# Mutating a minibinder against Fusarium cofilin

The target is cofilin from the Fusarium oxysporum species complex.

Target sequence: MASSITVSPDCSTAYTQLKDDKKYTYIIYRIVGKEIVTGETSEDGQWEDLQENLHKKGPAFAVYDFGESYGHKIAFISWTPGDTTARTKMIYGSVRDTVRHSLDNFSLHINAYDAGDIDKGGVLRLLD

Starting binder, the first template: QFFENLNFEERRSFMRFLMKELGFSEEMIKNQFKEYESLGEEKMYKFGQELLKEYKEDYEKAQ

Predicted starting complex, target first:
């Protein structure tokens, strides 16, 4: 099942726009059918806006650029909150490394299961 | 519950069976066990309980 899930070329295109062009502050990716696709992008969203999206919309991968103040360090987040089914956790977990490696150049990797795992203060401390 | 009475190796074997019945490949099953090795037996046990619940729900819907 997971070995047949592919990363849409759109995902790498969007990530390049975040990383190289500084067009986006964050991107959210989701598995739709047999494909990982770019779901949402934000040009000026803050960490709190990302948190709100993740809480409202459920399991996802995300990338977030902390901006110039943090040397444009980028986090990769794998979000499978506690109400995610075991099957969905398996699917997301099985493709996580493939997605992360296809995008590359992350300063921080967060495997997040609840609100505490994406608490802003906690995440900023991990950047040190 | 039946799952609670299994020893460590019996639980792993039963969880492997459940994952196969839910349609996952051997490779995905191996990766899932690898993911949970560092999380400890308790978290693996909770994951196994959720697998069993989902298997039972699918089986009942197929009846």
């Amino acid at each position: 099942m997971a070995s047949s899930i592919t990363v849409s070329p759109d995902c790498s295109t969007a990530y390049t726009q975040l990383k190289d062009d500084k067009k986006y502050t964050y991107i959210i990716y989701r598995i739709v059918g047999k494909e990982i696709v770019t779901g949402e992008t934000s040009e000026d969203g803050q960490w709190e806006d990302l948190q709100e999206n993740l809480h409202k919309k459920g399991p996802a991968f995300a990338v977030y650029d902390f901006g110039e103040s943090y040397g444009h360090k980028i986090a990769f987040i794998s979000w499978t909150p506690g109400d995610t089914t075991a099957r969905t956790k398996m699917i997301y977990g099985s493709v996580r490394d493939t997605v992360r490696h296809s995008l590359d150049n992350f300063s921080l990797h967060i495997n997040a299961y609840d609100a505490g795992d994406i608490d802003k203060g906690g995440v900023l401390r991990l950047l040190d | 519950q039946f799952f609670e009475n299994l020893n460590f190796e019996e639980r792993r074997s039963f969880m492997r069976f459940l994952m196969k019945e839910l349609g996952f490949s051997e490779e995905m099953i191996k990766n899932q066990f690898k993911e949970y090795e560092s999380l400890g037996e308790e978290k693996m046990y909770k994951f196994g309980q959720e697998l069993l619940k989902e298997y039972k729900e699918d089986y009942e819907k197929a009846q």

All structures and binding effects described here come from computation, and none from measurement at the bench.

## Mutant 1

What happens with M28L in helix 2 and L51G in helix 3?

Result: Predicted affinity is much lower. In the template, Met28 rests against cofilin's Met1, Ala2 and Ser94, and Leu51 against its Ala86. The mutant has no reliable docked structure. Glycine removes a side chain and tends to loosen helices, but either mutation could be responsible.

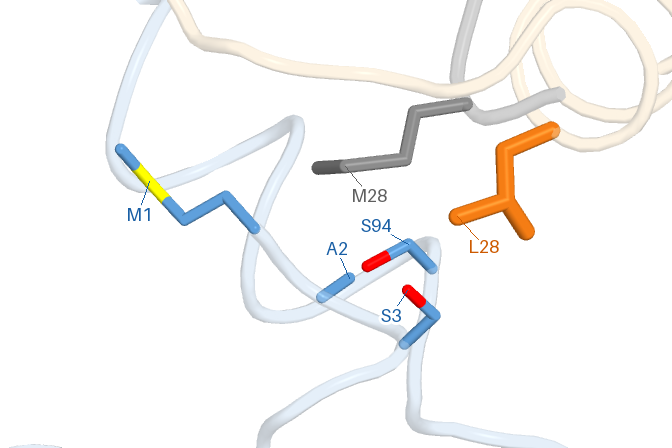
M28L overlaid on the template's pose near cofilin's Met1, Ala2 and Ser94, with the old side chain gray, the new orange and target residues blue. Only one of the repeated predictions is pictured each time, with dashes for its possible hydrogen bonds; only those that persist from model to model count as bonds in the text.

## Mutant 2

How do N31I and Q32M, both in helix 2, fare?

Result: This mutant is predicted to bind more tightly. Ile31 reaches cofilin's Ser94, where asparagine had no lasting contact. Met32 keeps glutamine's contact with cofilin's Met90 and adds Gly93. Nonpolar side chains seem to suit this helical surface, though their contributions cannot be separated. This becomes the template.

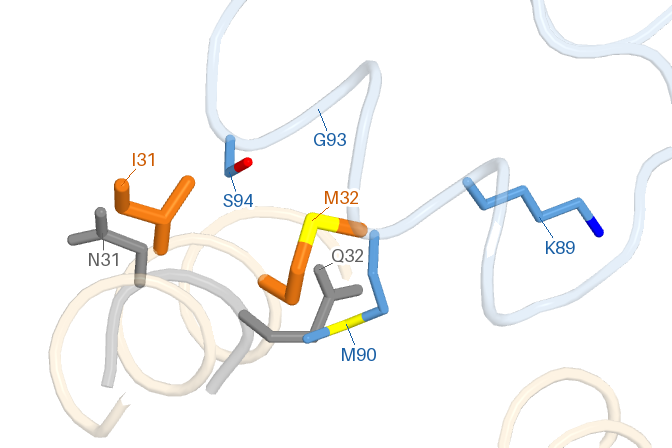
N31I and Q32M beside cofilin's Met90, Gly93 and Ser94.

## Mutant 3

What does Y36F, removing a hydroxyl from helix 2, do?

Result: It is expected to hurt. Tyr36 only grazes cofilin's Lys89 and Tyr113, while Phe36 settles against Tyr113. Other contacts form too, but the binder's Ile31 and Met32 lose cofilin's Ser94 and Gly93 respectively, which may outweigh the gains.

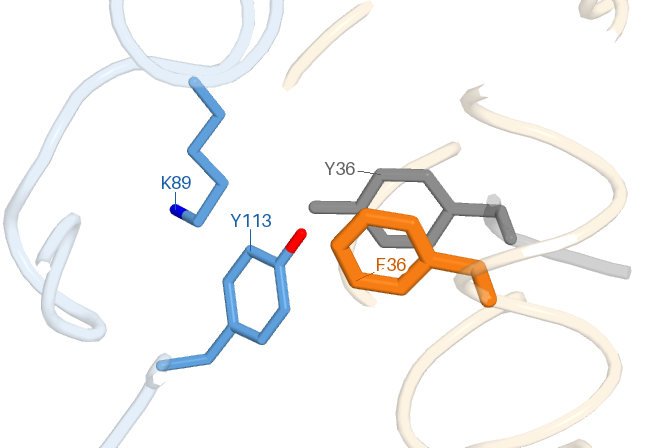
Y36F with cofilin's Lys89 and Tyr113.

## Mutant 4

And E54Y, in helix 3?

Result: Predicted affinity is far lower. The binder's Glu54 lies against cofilin's Thr85 and Ala86 and hydrogen-bonds to the backbone of Ala86 and Arg87. A carboxylate suits such exposed amides at the start of a helix. Tyrosine probably cannot substitute, and no convincing complex emerges.

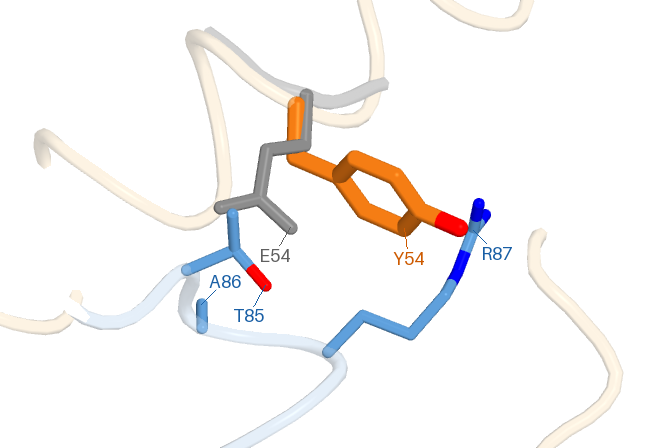
E54Y overlaid on the template's pose near cofilin's Thr85, Ala86 and Arg87.

## Mutant 5

What follows from E35K in helix 2 with F47I in helix 3?

Result: The pair is expected to hurt badly. Glu35 forms a salt bridge with cofilin's Arg96 and a hydrogen bond with its Tyr113, while Phe47 covers its Ala86, Lys89 and Met90. Reversing the charge or losing the ring could each explain why the mutant cannot be placed reliably.

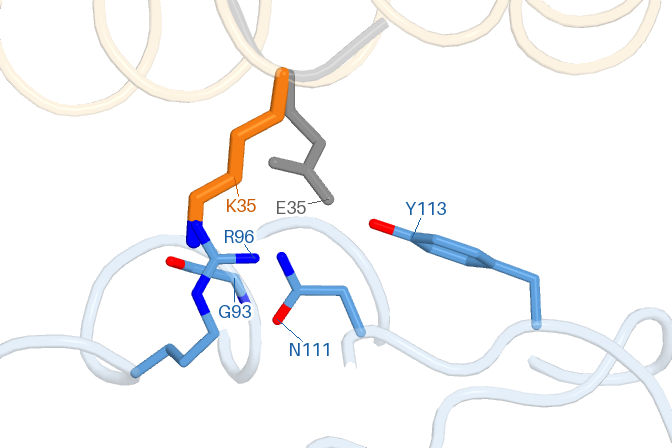
E35K overlaid on the template's pose near cofilin's Arg96, Asn111 and Tyr113.

## Mutant 6

How about F24Y, in the loop after helix 1, with E50N in helix 3?

Result: This mutant is predicted to bind much more weakly. Phe24 contacts cofilin's Arg87, Met90 and Ile91, and Glu50 pairs with its Lys89. The mutant's placement is uncertain. The added hydroxyl may fit poorly, or the short, neutral asparagine may serve Lys89 badly.

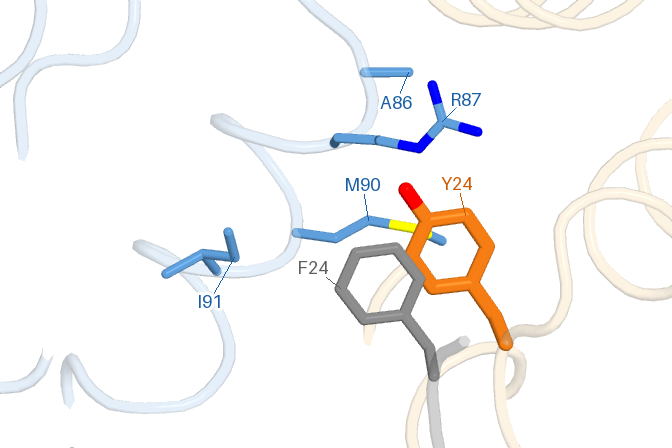
F24Y beside cofilin's Arg87, Met90 and Ile91.

## Mutant 7

Where do E35F and L39Q, both in helix 2, lead?

Result: Predicted affinity is much lower. Phe35 lies against cofilin's Arg96, Asn111 and Tyr113 but lacks glutamate's salt bridge and hydrogen bond. Gln39 merely brushes Asn111 and Tyr113, whereas leucine sat against Tyr113. This patch seems to prefer the original arrangement of acidic and nonpolar groups.

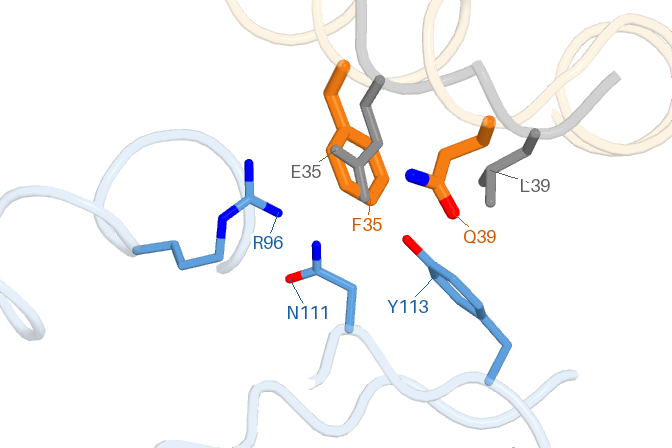
E35F and L39Q near cofilin's Arg96, Asn111 and Tyr113.

## Mutant 8

What if I31D and M32R put charges on helix 2?

Result: They are expected to hurt. Asp31 loses isoleucine's contact with cofilin's Ser94. Arg32 still touches cofilin's Met90 and Gly93, but brings a positive charge near its Arg96, a likely source of repulsion.

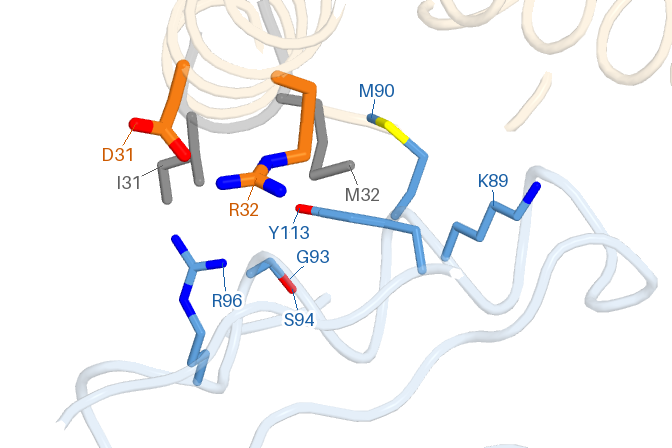
I31D and M32R near cofilin's Met90, Gly93, Ser94 and Arg96.

## Mutant 9

What about M32L alone?

Result: The mutant is predicted to bind far more weakly. Met32 lies across cofilin's Met90 and Gly93, but leucine yields no dependable complex. Glutamine, methionine and arginine all make contact here and all have long, flexible stems, so leucine's branching may be the problem.

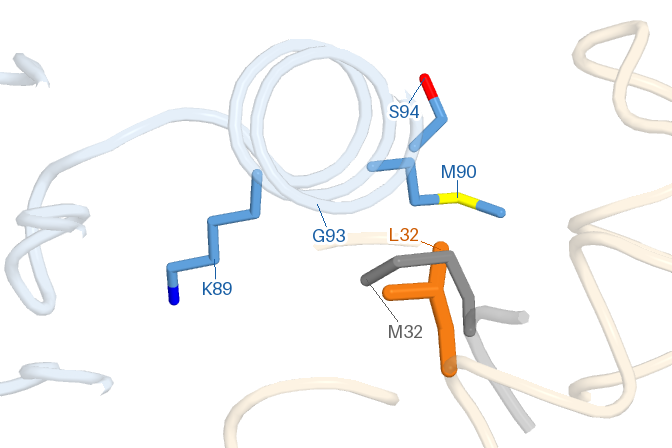
M32L beside cofilin's Met90 and Gly93.

## Mutant 10

How does M19I in helix 1 combine with M28F?

Result: Predicted affinity is far lower. Ile19 keeps methionine's contact with cofilin's Met90. Phe28 keeps cofilin's Ser94 and exchanges Ala2 for Met90 and Gly93. The binder's Lys43 gains a salt bridge to cofilin's Asp114, but its Ile31, Met32 and Glu50 lose contacts, perhaps because the ring shifts the fit.

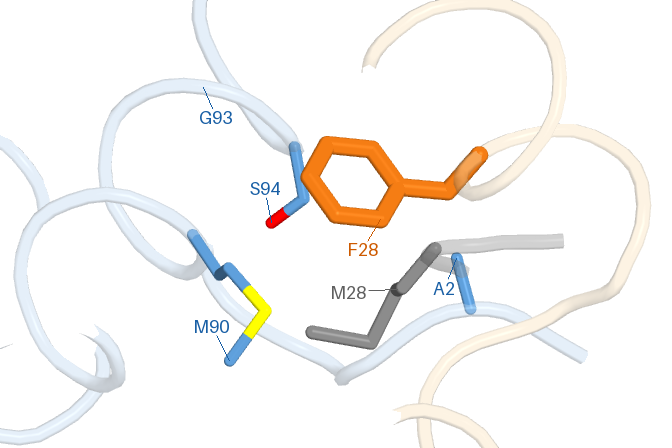
M28F among cofilin's Ala2, Met90, Gly93 and Ser94.

## Mutant 11

What does F24A do in the loop?

Result: It is expected to help. Ala24 gives up phenylalanine's contacts with cofilin's Arg87 and Ile91 but keeps Met90. The binder's Leu22 now reaches Met90 too, although its Met32 loses cofilin's Gly93. Removing the ring may let neighbors settle better. This becomes the template.

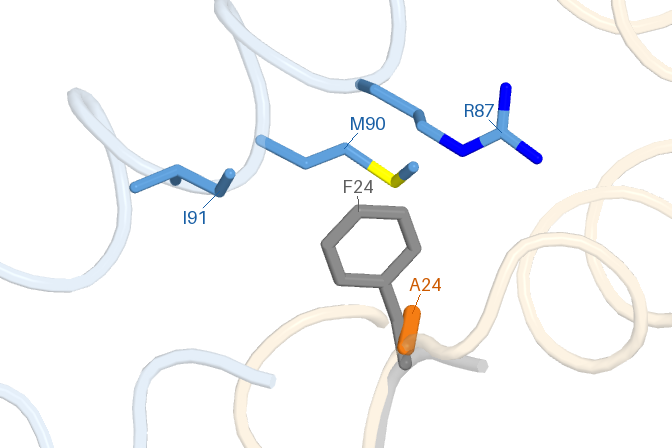
F24A beside cofilin's Arg87, Met90 and Ile91.

## Mutant 12

And L22H, in helix 1?

Result: Predicted affinity is much lower. Leu22 leans on cofilin's Arg87 and Met90. His22 still touches Met90, and its backbone hydrogen-bonds to Arg87, but that apparently does not compensate for replacing a greasy side chain with a polar one.

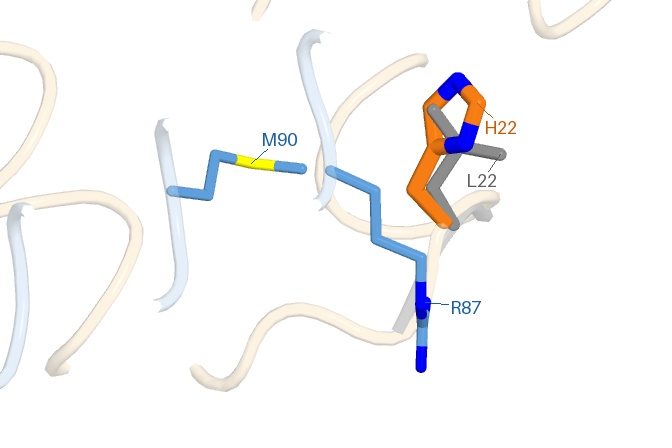
L22H with cofilin's Arg87 and Met90.

## Mutant 13

What comes of pairing A24W with E54L?

Result: This mutant is predicted to bind much more weakly. Tryptophan adds bulk where Ala24 meets cofilin's Met90, and leucine's side chain cannot make Glu54's hydrogen bonds to the cofilin backbone. Either could explain the absence of a credible complex.

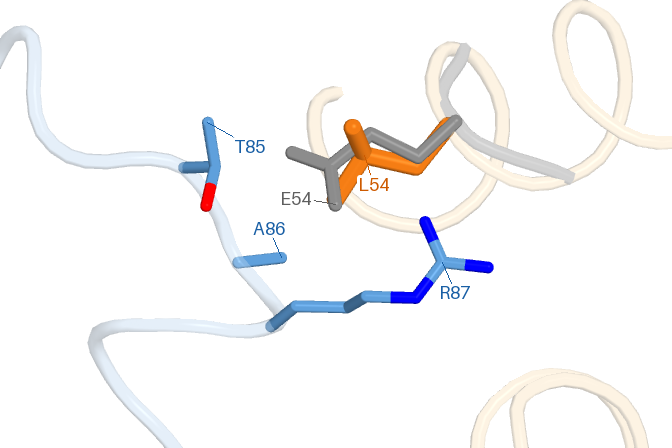
E54L overlaid on the template's pose near cofilin's Thr85, Ala86 and Arg87.

## Mutant 14

How do K43I and F47Y, both in helix 3, perform?

Result: The combination is expected to hurt. Ile43 loses lysine's faint contact with cofilin's Asp114. Tyr47 keeps cofilin's Ala86 and Lys89 and hydrogen-bonds to the Ala86 backbone, but loses Met90. That nonpolar contact may matter more than the new bond.

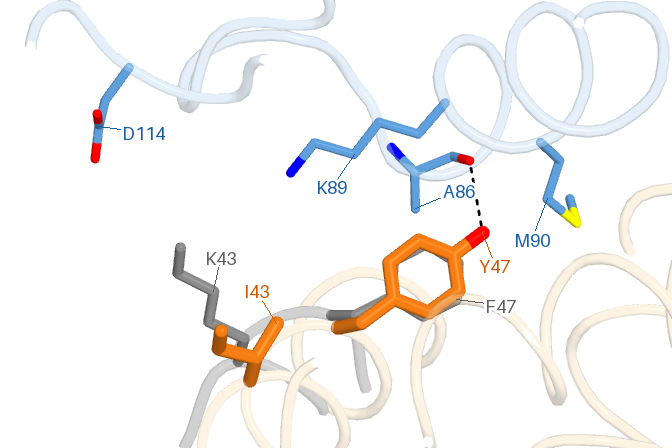
K43I and F47Y near cofilin's Ala86, Lys89, Met90 and Asp114.

## Mutant 15

What happens when M28N joins E50Q?

Result: Predicted affinity is higher. Asn28 gives up methionine's contacts with cofilin's Met1 and Ser94, but stays against Met90 and hydrogen-bonds to its backbone. Gln50 trades glutamate's salt bridge with cofilin's Lys89 for hydrogen bonds to Lys89 and the backbone of Gly82 and Thr84. Amides can donate bonds to backbone carbonyls, which may explain the pair's gain. This becomes the template.

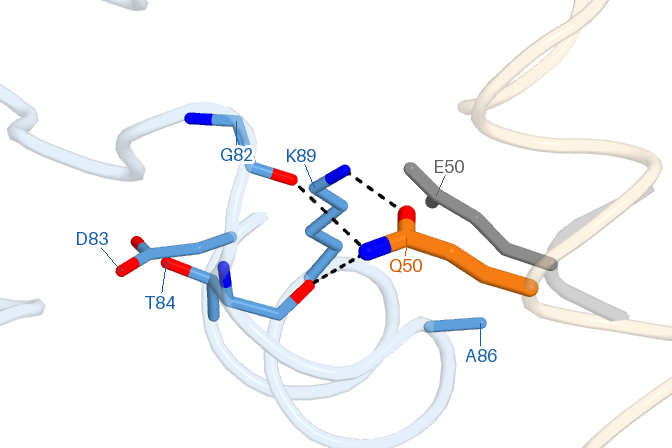
E50Q near cofilin's Gly82, Thr84 and Lys89.

## Mutant 16

What about M19F on its own?

Result: It is expected to hurt considerably. Phe19 touches cofilin's Met90 as methionine does, but the binder's Leu51 loses its contact with Met90. A rigid ring may fit less readily among the side chains gathered there.

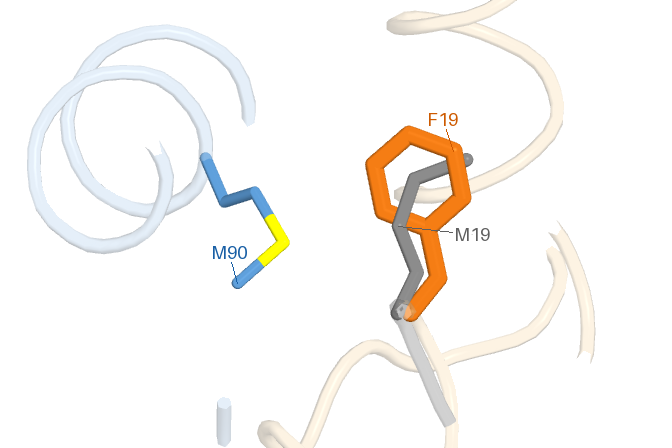
M19F with cofilin's Met90.

## Mutant 17

How does L22Q fare together with Y36M?

Result: The mutant is predicted to bind far more weakly. Gln22 keeps leucine's contact with cofilin's Met90 and adds a hydrogen bond to Arg87. Met36, like tyrosine, touches cofilin's Tyr113. The binder's Asn28 no longer rests on Met90, but the contacts do not clearly explain so large a drop.

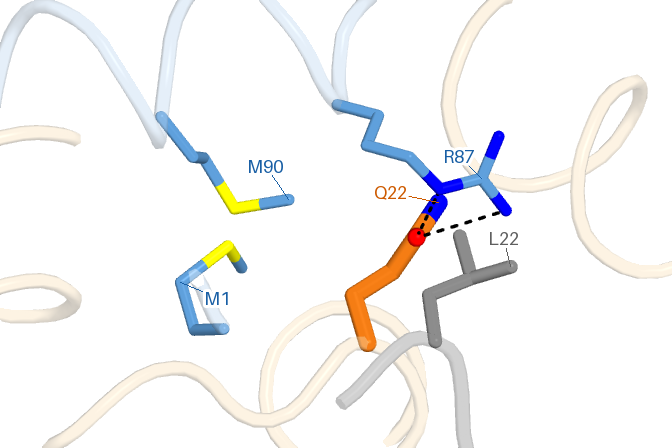
L22Q near cofilin's Arg87 and Met90.

## The best design

Mutant 15 is the best overall, carrying F24A, M28N, N31I, Q32M and E50Q. Its modelled interface is confident, and its predicted affinity is far higher than the starting binder's.

Final sequence: QFFENLNFEERRSFMRFLMKELGASEENIKIMFKEYESLGEEKMYKFGQQLLKEYKEDYEKAQ

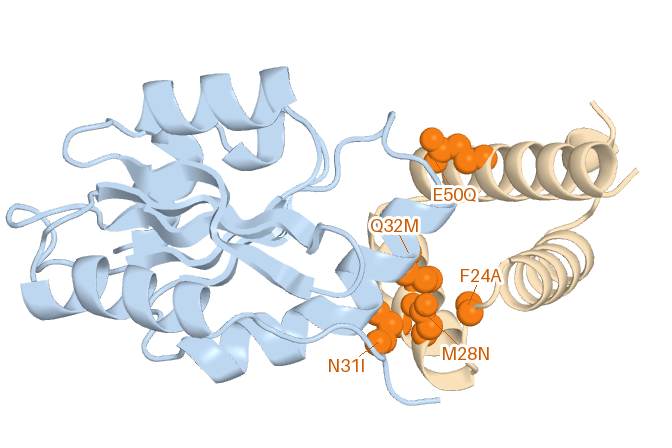
The final complex, with cofilin pale blue, the binder pale orange and side chains that differ from the start as orange spheres.

## What this cofilin wants from a binder

The predictions favor a largely nonpolar cradle around cofilin's Met90, built from the binder's Met19, Leu22, Met32, Phe47 and Leu51, with a small alanine at loop position 24.

They also favor polar anchors around that cradle. The binder's Glu54 engages the backbone of cofilin's Ala86 and Arg87, and both Glu54 and Asp58 pair with Arg87. The binder's Glu35 and Lys43 pair with cofilin's Arg96 and Asp114 respectively, while its Tyr36 and Leu39 lie against cofilin's Tyr113. Amides at binder positions 28 and 50, tested together, bond to the target's backbone.

The clearest things to avoid, from single mutations, are Phe19, His22, Leu32, Phe36 and Tyr54 in the binder. Paired mutations also caution against large rings at 24 or 28, replacing Glu35 or Phe47, and placing positive charge near cofilin's Arg96.